# Tuning a minibinder for PACRG-like protein

The binder covers a mostly helical surface of PACRG-like protein from Engystomops pustulosus, where nonpolar side chains and small glycines and alanines lie among charged residues.

Target sequence: MSPSQGLKETRHPYTFVSQEGFKELLMVPSAADKALPILPKVAAALKGALVHADGGVFERGLNGLVQLSAVVGPALNTHLKNLLTSLSKRLMDRKYKDGVTSALQKLEQYGGKESLGIIKSKIPTYCSIYS

The starting binder, 63 residues long: MMTLEELVEKYEDELGFLAQLYSIAKSFGGDGAAFARKVKKEYEERKKDMVEEARELIEEEEQ

Predicted starting complex, target first:
């Protein structure tokens, strides 16, 4: 685990993705019922973190995406294609390759067969968790 | 020296993100109320920071 120096300039607001934000909201008892009607809003906020140049912000967004997928399951699939473009860019970076690969496997687990097709359409080298 | 354009870019991303989170938190109703208050407080504090930095830029440009 890397020691975290307080990243102070843009990192304050983005800590709400990992410490105070989506993580806590997505843990409430009826999170799926609350998130589904506003799923485009939630996906858009995550996209903002995933496109960020700061890798720490990207990693927070990646963790939030996996958590959202666990909560809403296949409902996320309609937004997945747009979100995956940000992940595919980071696969080219050795620093993030293993983390992104792990996240893709969880997205497949929670999103099912449809998500696998979407993932392979954006990342042809992706190997299914069932192969 | 930061320009006004750079200042706007710095804060536009942060304030926009906080506004998105506020909208999401409010949509959770009572379950999101505590989080919405925290996001609103942070939004107002970032706005104050932006105003102060803009004032400093204006003072520097008047030299």
């Amino acid at each position: 685990m890397s020691p975290s120096q307080g990243l102070k300039e843009t990192r304050h607001p983005y800590t709400f993705v990992s410490q105070e934000g989506f993580k806590e909201l997505l843990m409430v008892p009826s999170a799926a019922d609350k998130a589904l009607p506003i799923l485009p809003k939630v996906a858009a906020a995550l996209k903002g973190a995933l496109v960020h140049a700061d890798g720490g912000v990207f990693e927070r967004g990646l963790n939030g995406l996996v958590q959202l997928s666990a909560v809403v399951g296949p409902a996320l699939n309609t937004h997945l294609k747009n979100l995956l473009t940000s992940l595919s860019k980071r696969l080219m970076d050795r620093k993030y390759k293993d983390g992104v690969t792990s996240a893709l496997q969880k997205l497949e687990q929670y999103g099912g067969k449809e998500s696998l097709g979407i993932i392979k359409s954006k990342i042809p080298t992706y190997c299914s968790i069932y192969s | 020296m930061m320009t006004l354009e750079e200042l706007v870019e710095k804060y536009e991303d942060e304030l926009g993100f906080l506004a998105q989170l506020y909208s999401i938190a409010k949509s959770f109703g009572g379950d999101g109320a505590a989080f919405a208050r925290k996001v609103k407080k942070e939004y107002e504090e970032r706005k104050k920071d932006m105003v102060e930095e803009a004032r400093e830029l204006i003072e520097e440009e008047e030299q």

All structures and binding effects described here are computed; none is measured. Each round tests swaps in the binder against the reference, the best design so far, and only improvements carry forward.

## D13→F, E14→K and K38→R

Problem: What do D13→F and E14→K in helix 1 do alongside K38→R in helix 2?

Solution: Predicted binding is about the same. F13 packs against target H52 and V57, K14 trades contact with target P13 for a hydrogen bond to target R11's backbone, and position 38's salt bridge moves from target E20 to E24. The pose shifts, and gains may offset losses.

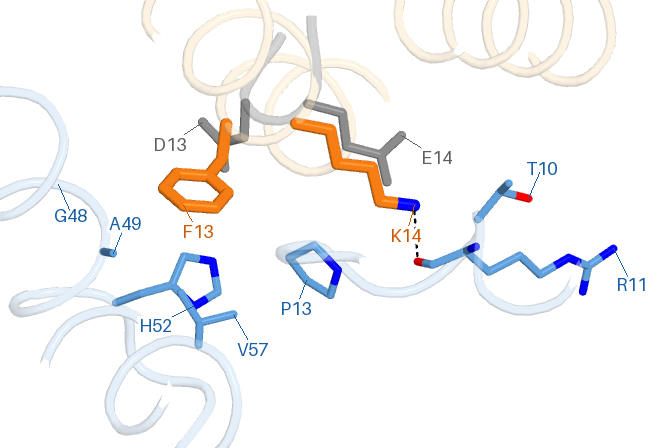
D13→F and E14→K near target R11, P13, H52 and V57, with old side chains gray, new ones orange and target residues blue. The close-ups each come from a single predicted structure, whose polar contacts are dashed; the description keeps to bonds found in a majority of the models.

## E62→A

Problem: How does E62→A, near the C-terminus, fare?

Solution: Expected binding hardly changes. Neither side chain keeps contact with the target.

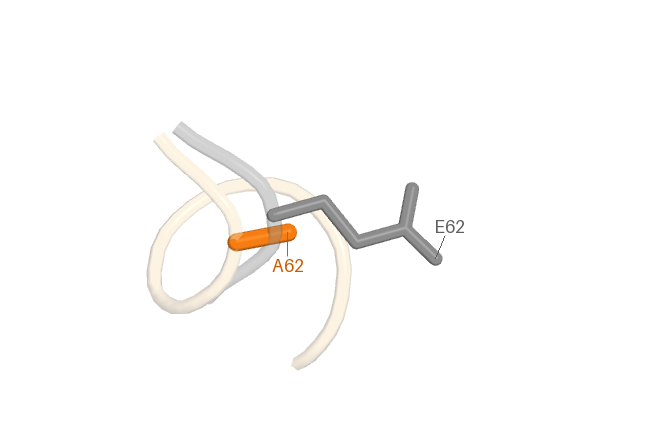
E62→A, with the old binder overlaid on the new pose and no target residue nearby.

## Q20→G

Problem: What follows from Q20→G in helix 1?

Solution: The variant is predicted to bind about equally well. Glycine gives up packing against target A45, so that contact seems to contribute little.

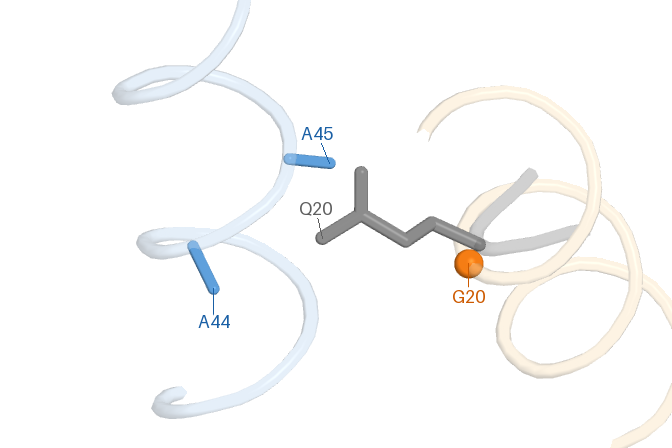
Q20→G beside target A44 and A45.

## K10→M and F35→I

Problem: How do K10→M and F35→I, one in each helix, affect binding?

Solution: This design is predicted to bind more tightly and becomes the reference. M10 packs against target R11, whereas lysine had no steady partner. The smaller I35 retains target G21 and L25 while exchanging F16 for E24.

The pose shifts, and binder D13 gains hydrogen bonds to target Y14 and H52. Removing a positive charge near arginine may help, as may isoleucine's fit, but neither swap is isolated.

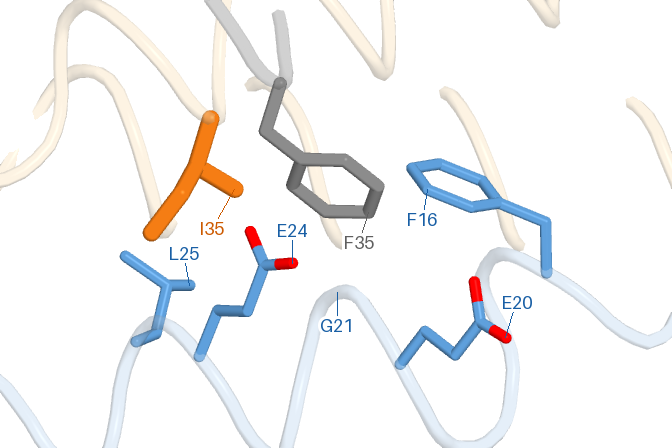
F35→I among target F16, G21, E24 and L25.

## E14→K

Problem: What does E14→K do alone?

Solution: A weaker binder is expected. Glutamate rests against target Y14, while lysine meets target P13 instead. The charge reversal may be unfavorable near target R11, a cost that accompanying swaps could have masked earlier.

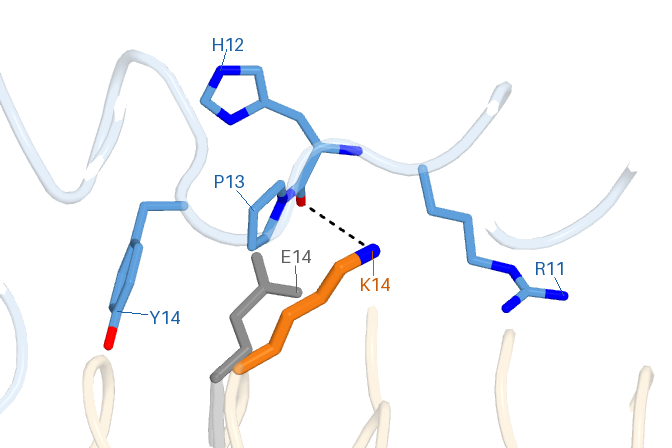
E14→K near target R11, P13 and Y14.

## L7→V and E53→D

Problem: What happens when L7→V and E53→D shorten a side chain in each helix?

Solution: Predicted binding stays level. Binder position 7 has no lasting contact either way. D53 keeps its predecessor's packing with target L7, and both it and binder D49 gain salt bridges to target R11, without evident benefit.

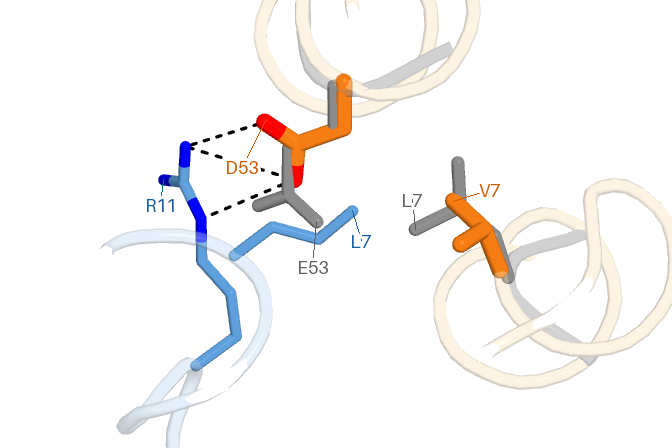
E53→D and L7→V with target L7 and R11.

## L18→E, I35→L and E60→H

Problem: How does combining L18→E, I35→L and E60→H turn out?

Solution: The variant is predicted to bind more weakly. Binder position 18 loses its packing against target V17, and L35 loses contact with target E24. Binder I24 and A25 part from target L25, and binder K38 loses its salt bridge. Position 60 stays unengaged, so the new charge at 18 or altered branching at 35 is the likelier cause.

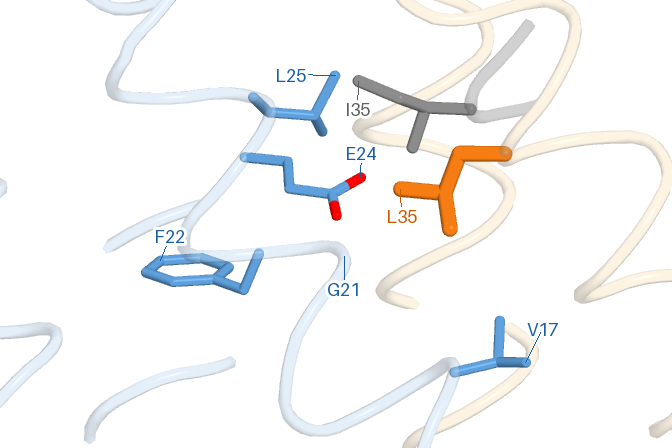
I35→L near target G21, E24 and L25.

## L18→M and I24→R

Problem: What comes of L18→M and I24→R in helix 1?

Solution: A far weaker binder is expected, with no reliable placement on the target. In the reference, L18 touches target V17, and I24 sits against target L25, K41 and V42. Arginine plausibly suits that largely nonpolar, lysine-edged site poorly, though methionine may contribute.

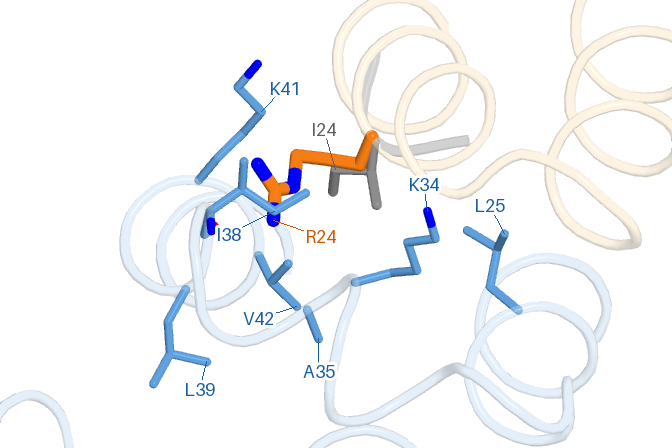
I24→R overlaid on the earlier pose, near target L25, K41 and V42.

## A25→L

Problem: How does A25→L in helix 1 compare?

Solution: It is predicted to bind far more weakly. Binder A25 lies against target L25, and the variant cannot be placed confidently. There is probably too little room for leucine.

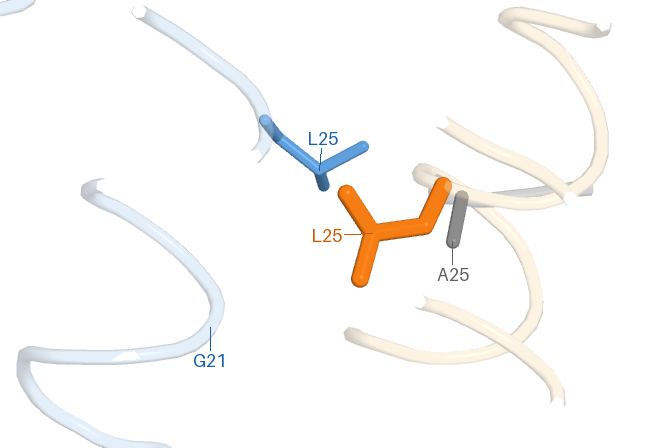
A25→L overlaid on the earlier pose, beside target G21 and L25.

## Q20→R, I35→K and K38→M

Problem: What is the effect of Q20→R, I35→K and K38→M?

Solution: This design is expected to be a much weaker binder, and its pose is uncertain. Lysine puts charge where I35 meets target G21, E24 and L25, while methionine cannot keep K38's salt bridge to target E24. Arginine adds bulk by target A45. Any of these could contribute.

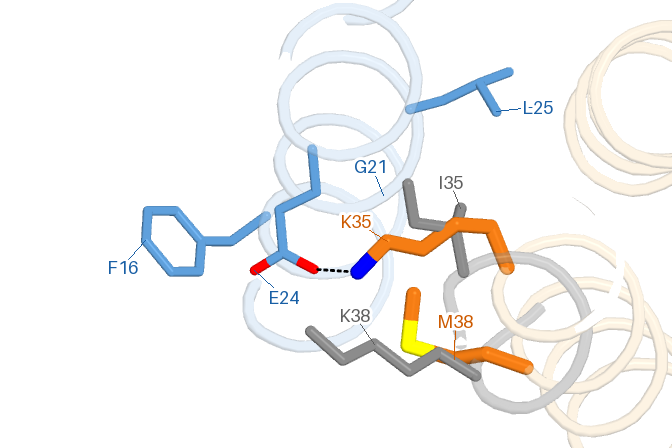
I35→K and K38→M near target G21, E24 and L25.

## L21→M, F28→Q and E60→L

Problem: Where do L21→M, F28→Q and E60→L lead?

Solution: The variant is predicted to bind much more weakly, without a dependable pose. In the reference, L21 covers target G21 and F22, F28 nestles among target L25, V28, A31, K34, A35 and I38, and E60 has no steady partner. Replacing the ring with a polar amide is the likeliest cause, though it is not tested alone.

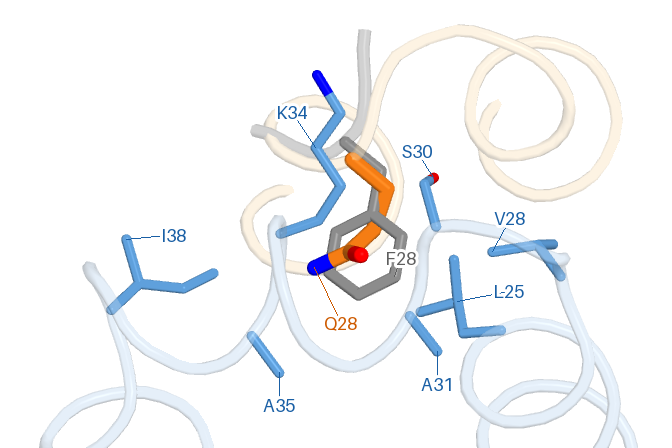
F28→Q overlaid on the earlier pose, among target L25, V28, K34 and I38.

## I24→F, I35→L and R46→G

Problem: How do I24→F, I35→L and R46→G fare together?

Solution: Expect a far weaker binder, whose placement is unresolved. Phenylalanine may crowd I24's site by target L25, K41 and V42, and I35→L again appears in a losing design. Binder R46 has no steady contact, but glycine could loosen helix 2.

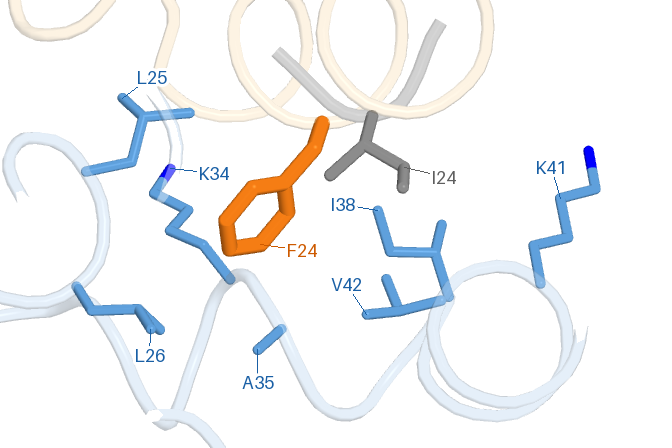
I24→F among target L25, I38, K41 and V42.

## D13→F, F17→Q and E53→D

Problem: What results from D13→F, F17→Q and E53→D?

Solution: The design is expected to be a stronger binder, and all three swaps join the reference. Binder position 13 trades hydrogen bonds with target Y14 and H52 for packing against target G48, H52 and V57, where glycine may leave room for a ring.

As the pose shifts, position 17 leaves target Y14, S18 and A45 for F16, while position 53 stays against target L7. Both D13→F and E53→D appear in earlier neutral rounds, so the gain may depend on Q17 or on the combination.

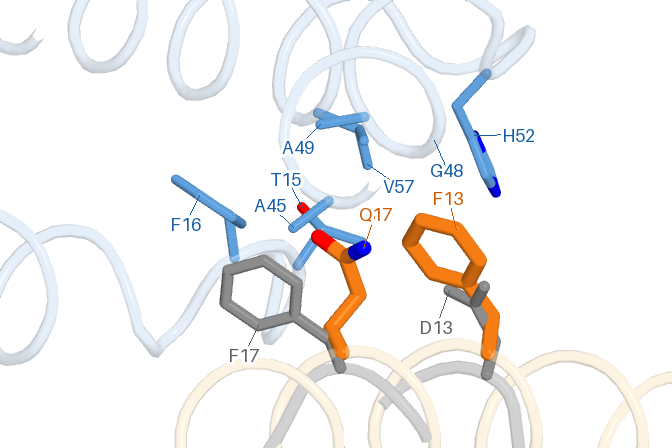
D13→F and F17→Q near target F16, G48, H52 and V57.

## Q20→E, L21→N and E56→L

Problem: How does binding respond to Q20→E, L21→N and E56→L?

Solution: The variant is predicted to bind more weakly. E20 still meets target A45, and L56 only grazes target L7. N21 keeps target F22 but replaces packing against target S18 and G21 with hydrogen bonds to the backbone of target S18 and E20. The shifted pose adds other polar contacts, yet these may not repay the lost nonpolar cover.

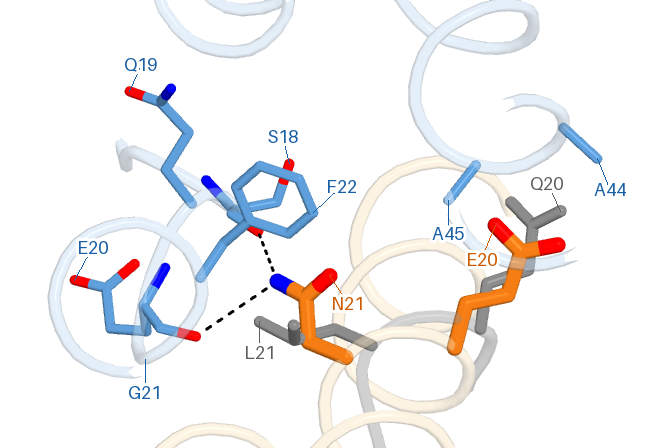
L21→N and Q20→E near target S18, E20, F22 and A45.

## R46→N, E52→D and E56→Q

Problem: What do R46→N, E52→D and E56→Q do in helix 2?

Solution: Little changes in predicted binding. Position 46 gives up target Y14 and merely brushes target P13, position 52 remains unengaged, and Q56 skims target P3 and L7. These positions appear peripheral.

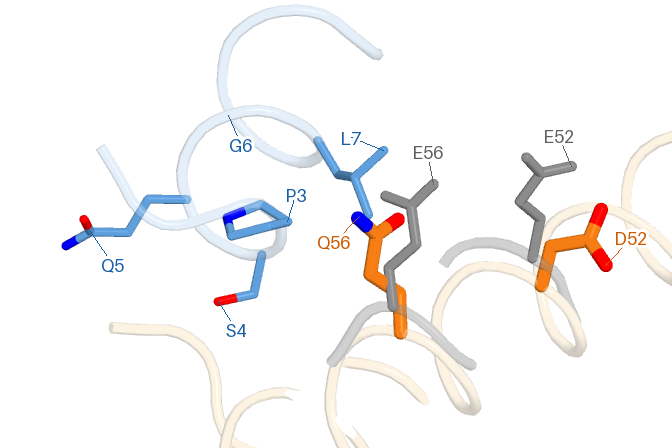
E56→Q and E52→D with target P3 through L7.

## L57→A

Problem: What does L57→A, late in helix 2, change?

Solution: A similarly strong binder is expected. Leucine hardly reaches target L7, so alanine has little contact to lose.

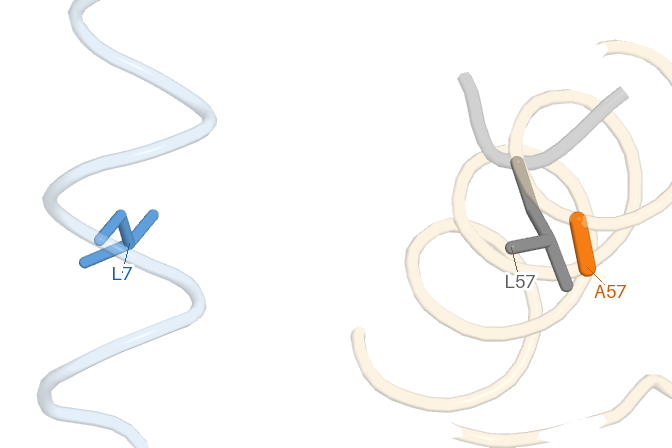
L57→A near target L7.

## K38→R

Problem: How does K38→R fare by itself?

Solution: It is predicted to bind about as tightly. Either positive side chain forms the salt bridge to target E24.

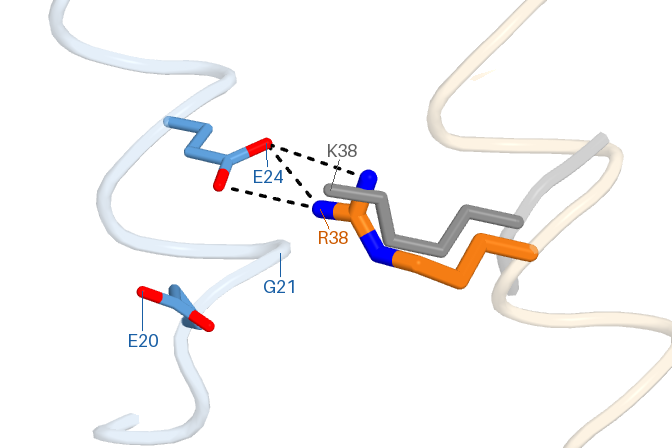
K38→R beside target E20, G21 and E24.

## S27→D

Problem: What happens with S27→D in helix 1?

Solution: The variant is predicted to bind more tightly and becomes the reference. Aspartate preserves serine's packing against target I38 and adds a salt bridge to target K41. That pairing probably outweighs a hydrogen bond lost between binder D31 and target S30.

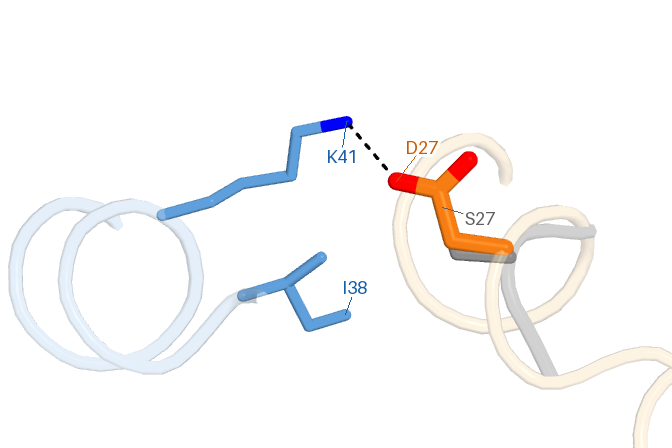
S27→D beside target I38 and K41.

## What this target wants

The best design carries K10→M, D13→F, F17→Q, S27→D, F35→I and E53→D. It is predicted to bind far more tightly than the start, with a confidently modelled interface.

Final sequence: MMTLEELVEMYEFELGQLAQLYSIAKDFGGDGAAIARKVKKEYEERKKDMVEDARELIEEEEQ

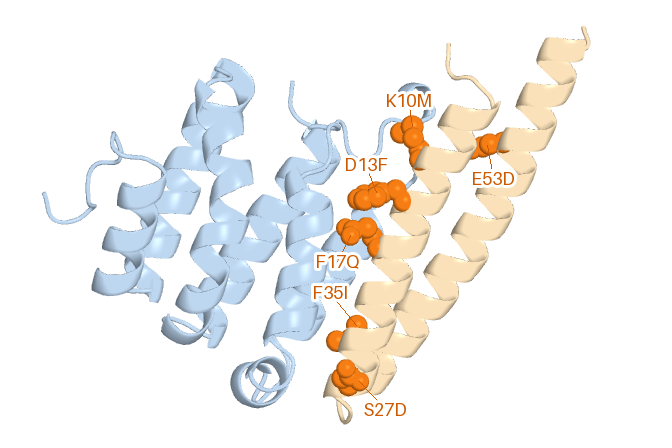
The final complex, with the target pale blue, the binder pale orange and changed side chains as orange spheres.

The predictions favor a closely fitted nonpolar core around target L25: aromatic F28, branched I24 and I35, and small A25 on the binder. Binder L21 extends this cover over target G21 and F22, while F13 supplies a ring against target G48, H52 and V57.

Around that core, they favor complementary charges: binder D27 with target K41, binder E14 with target R60, and lysine or arginine at binder position 38 with target E24. In the final model, polar binder Q17 also hydrogen-bonds to target R60 and the backbone of target A45.

The predictions argue against enlarging binder A25 or reversing the charge of binder E14. Less directly, since the swaps come in groups, they disfavor bulk at binder position 24 and polar or charged residues at 18, 21, 24, 28 and 35. Swaps near the binder's C-terminus show little predicted effect.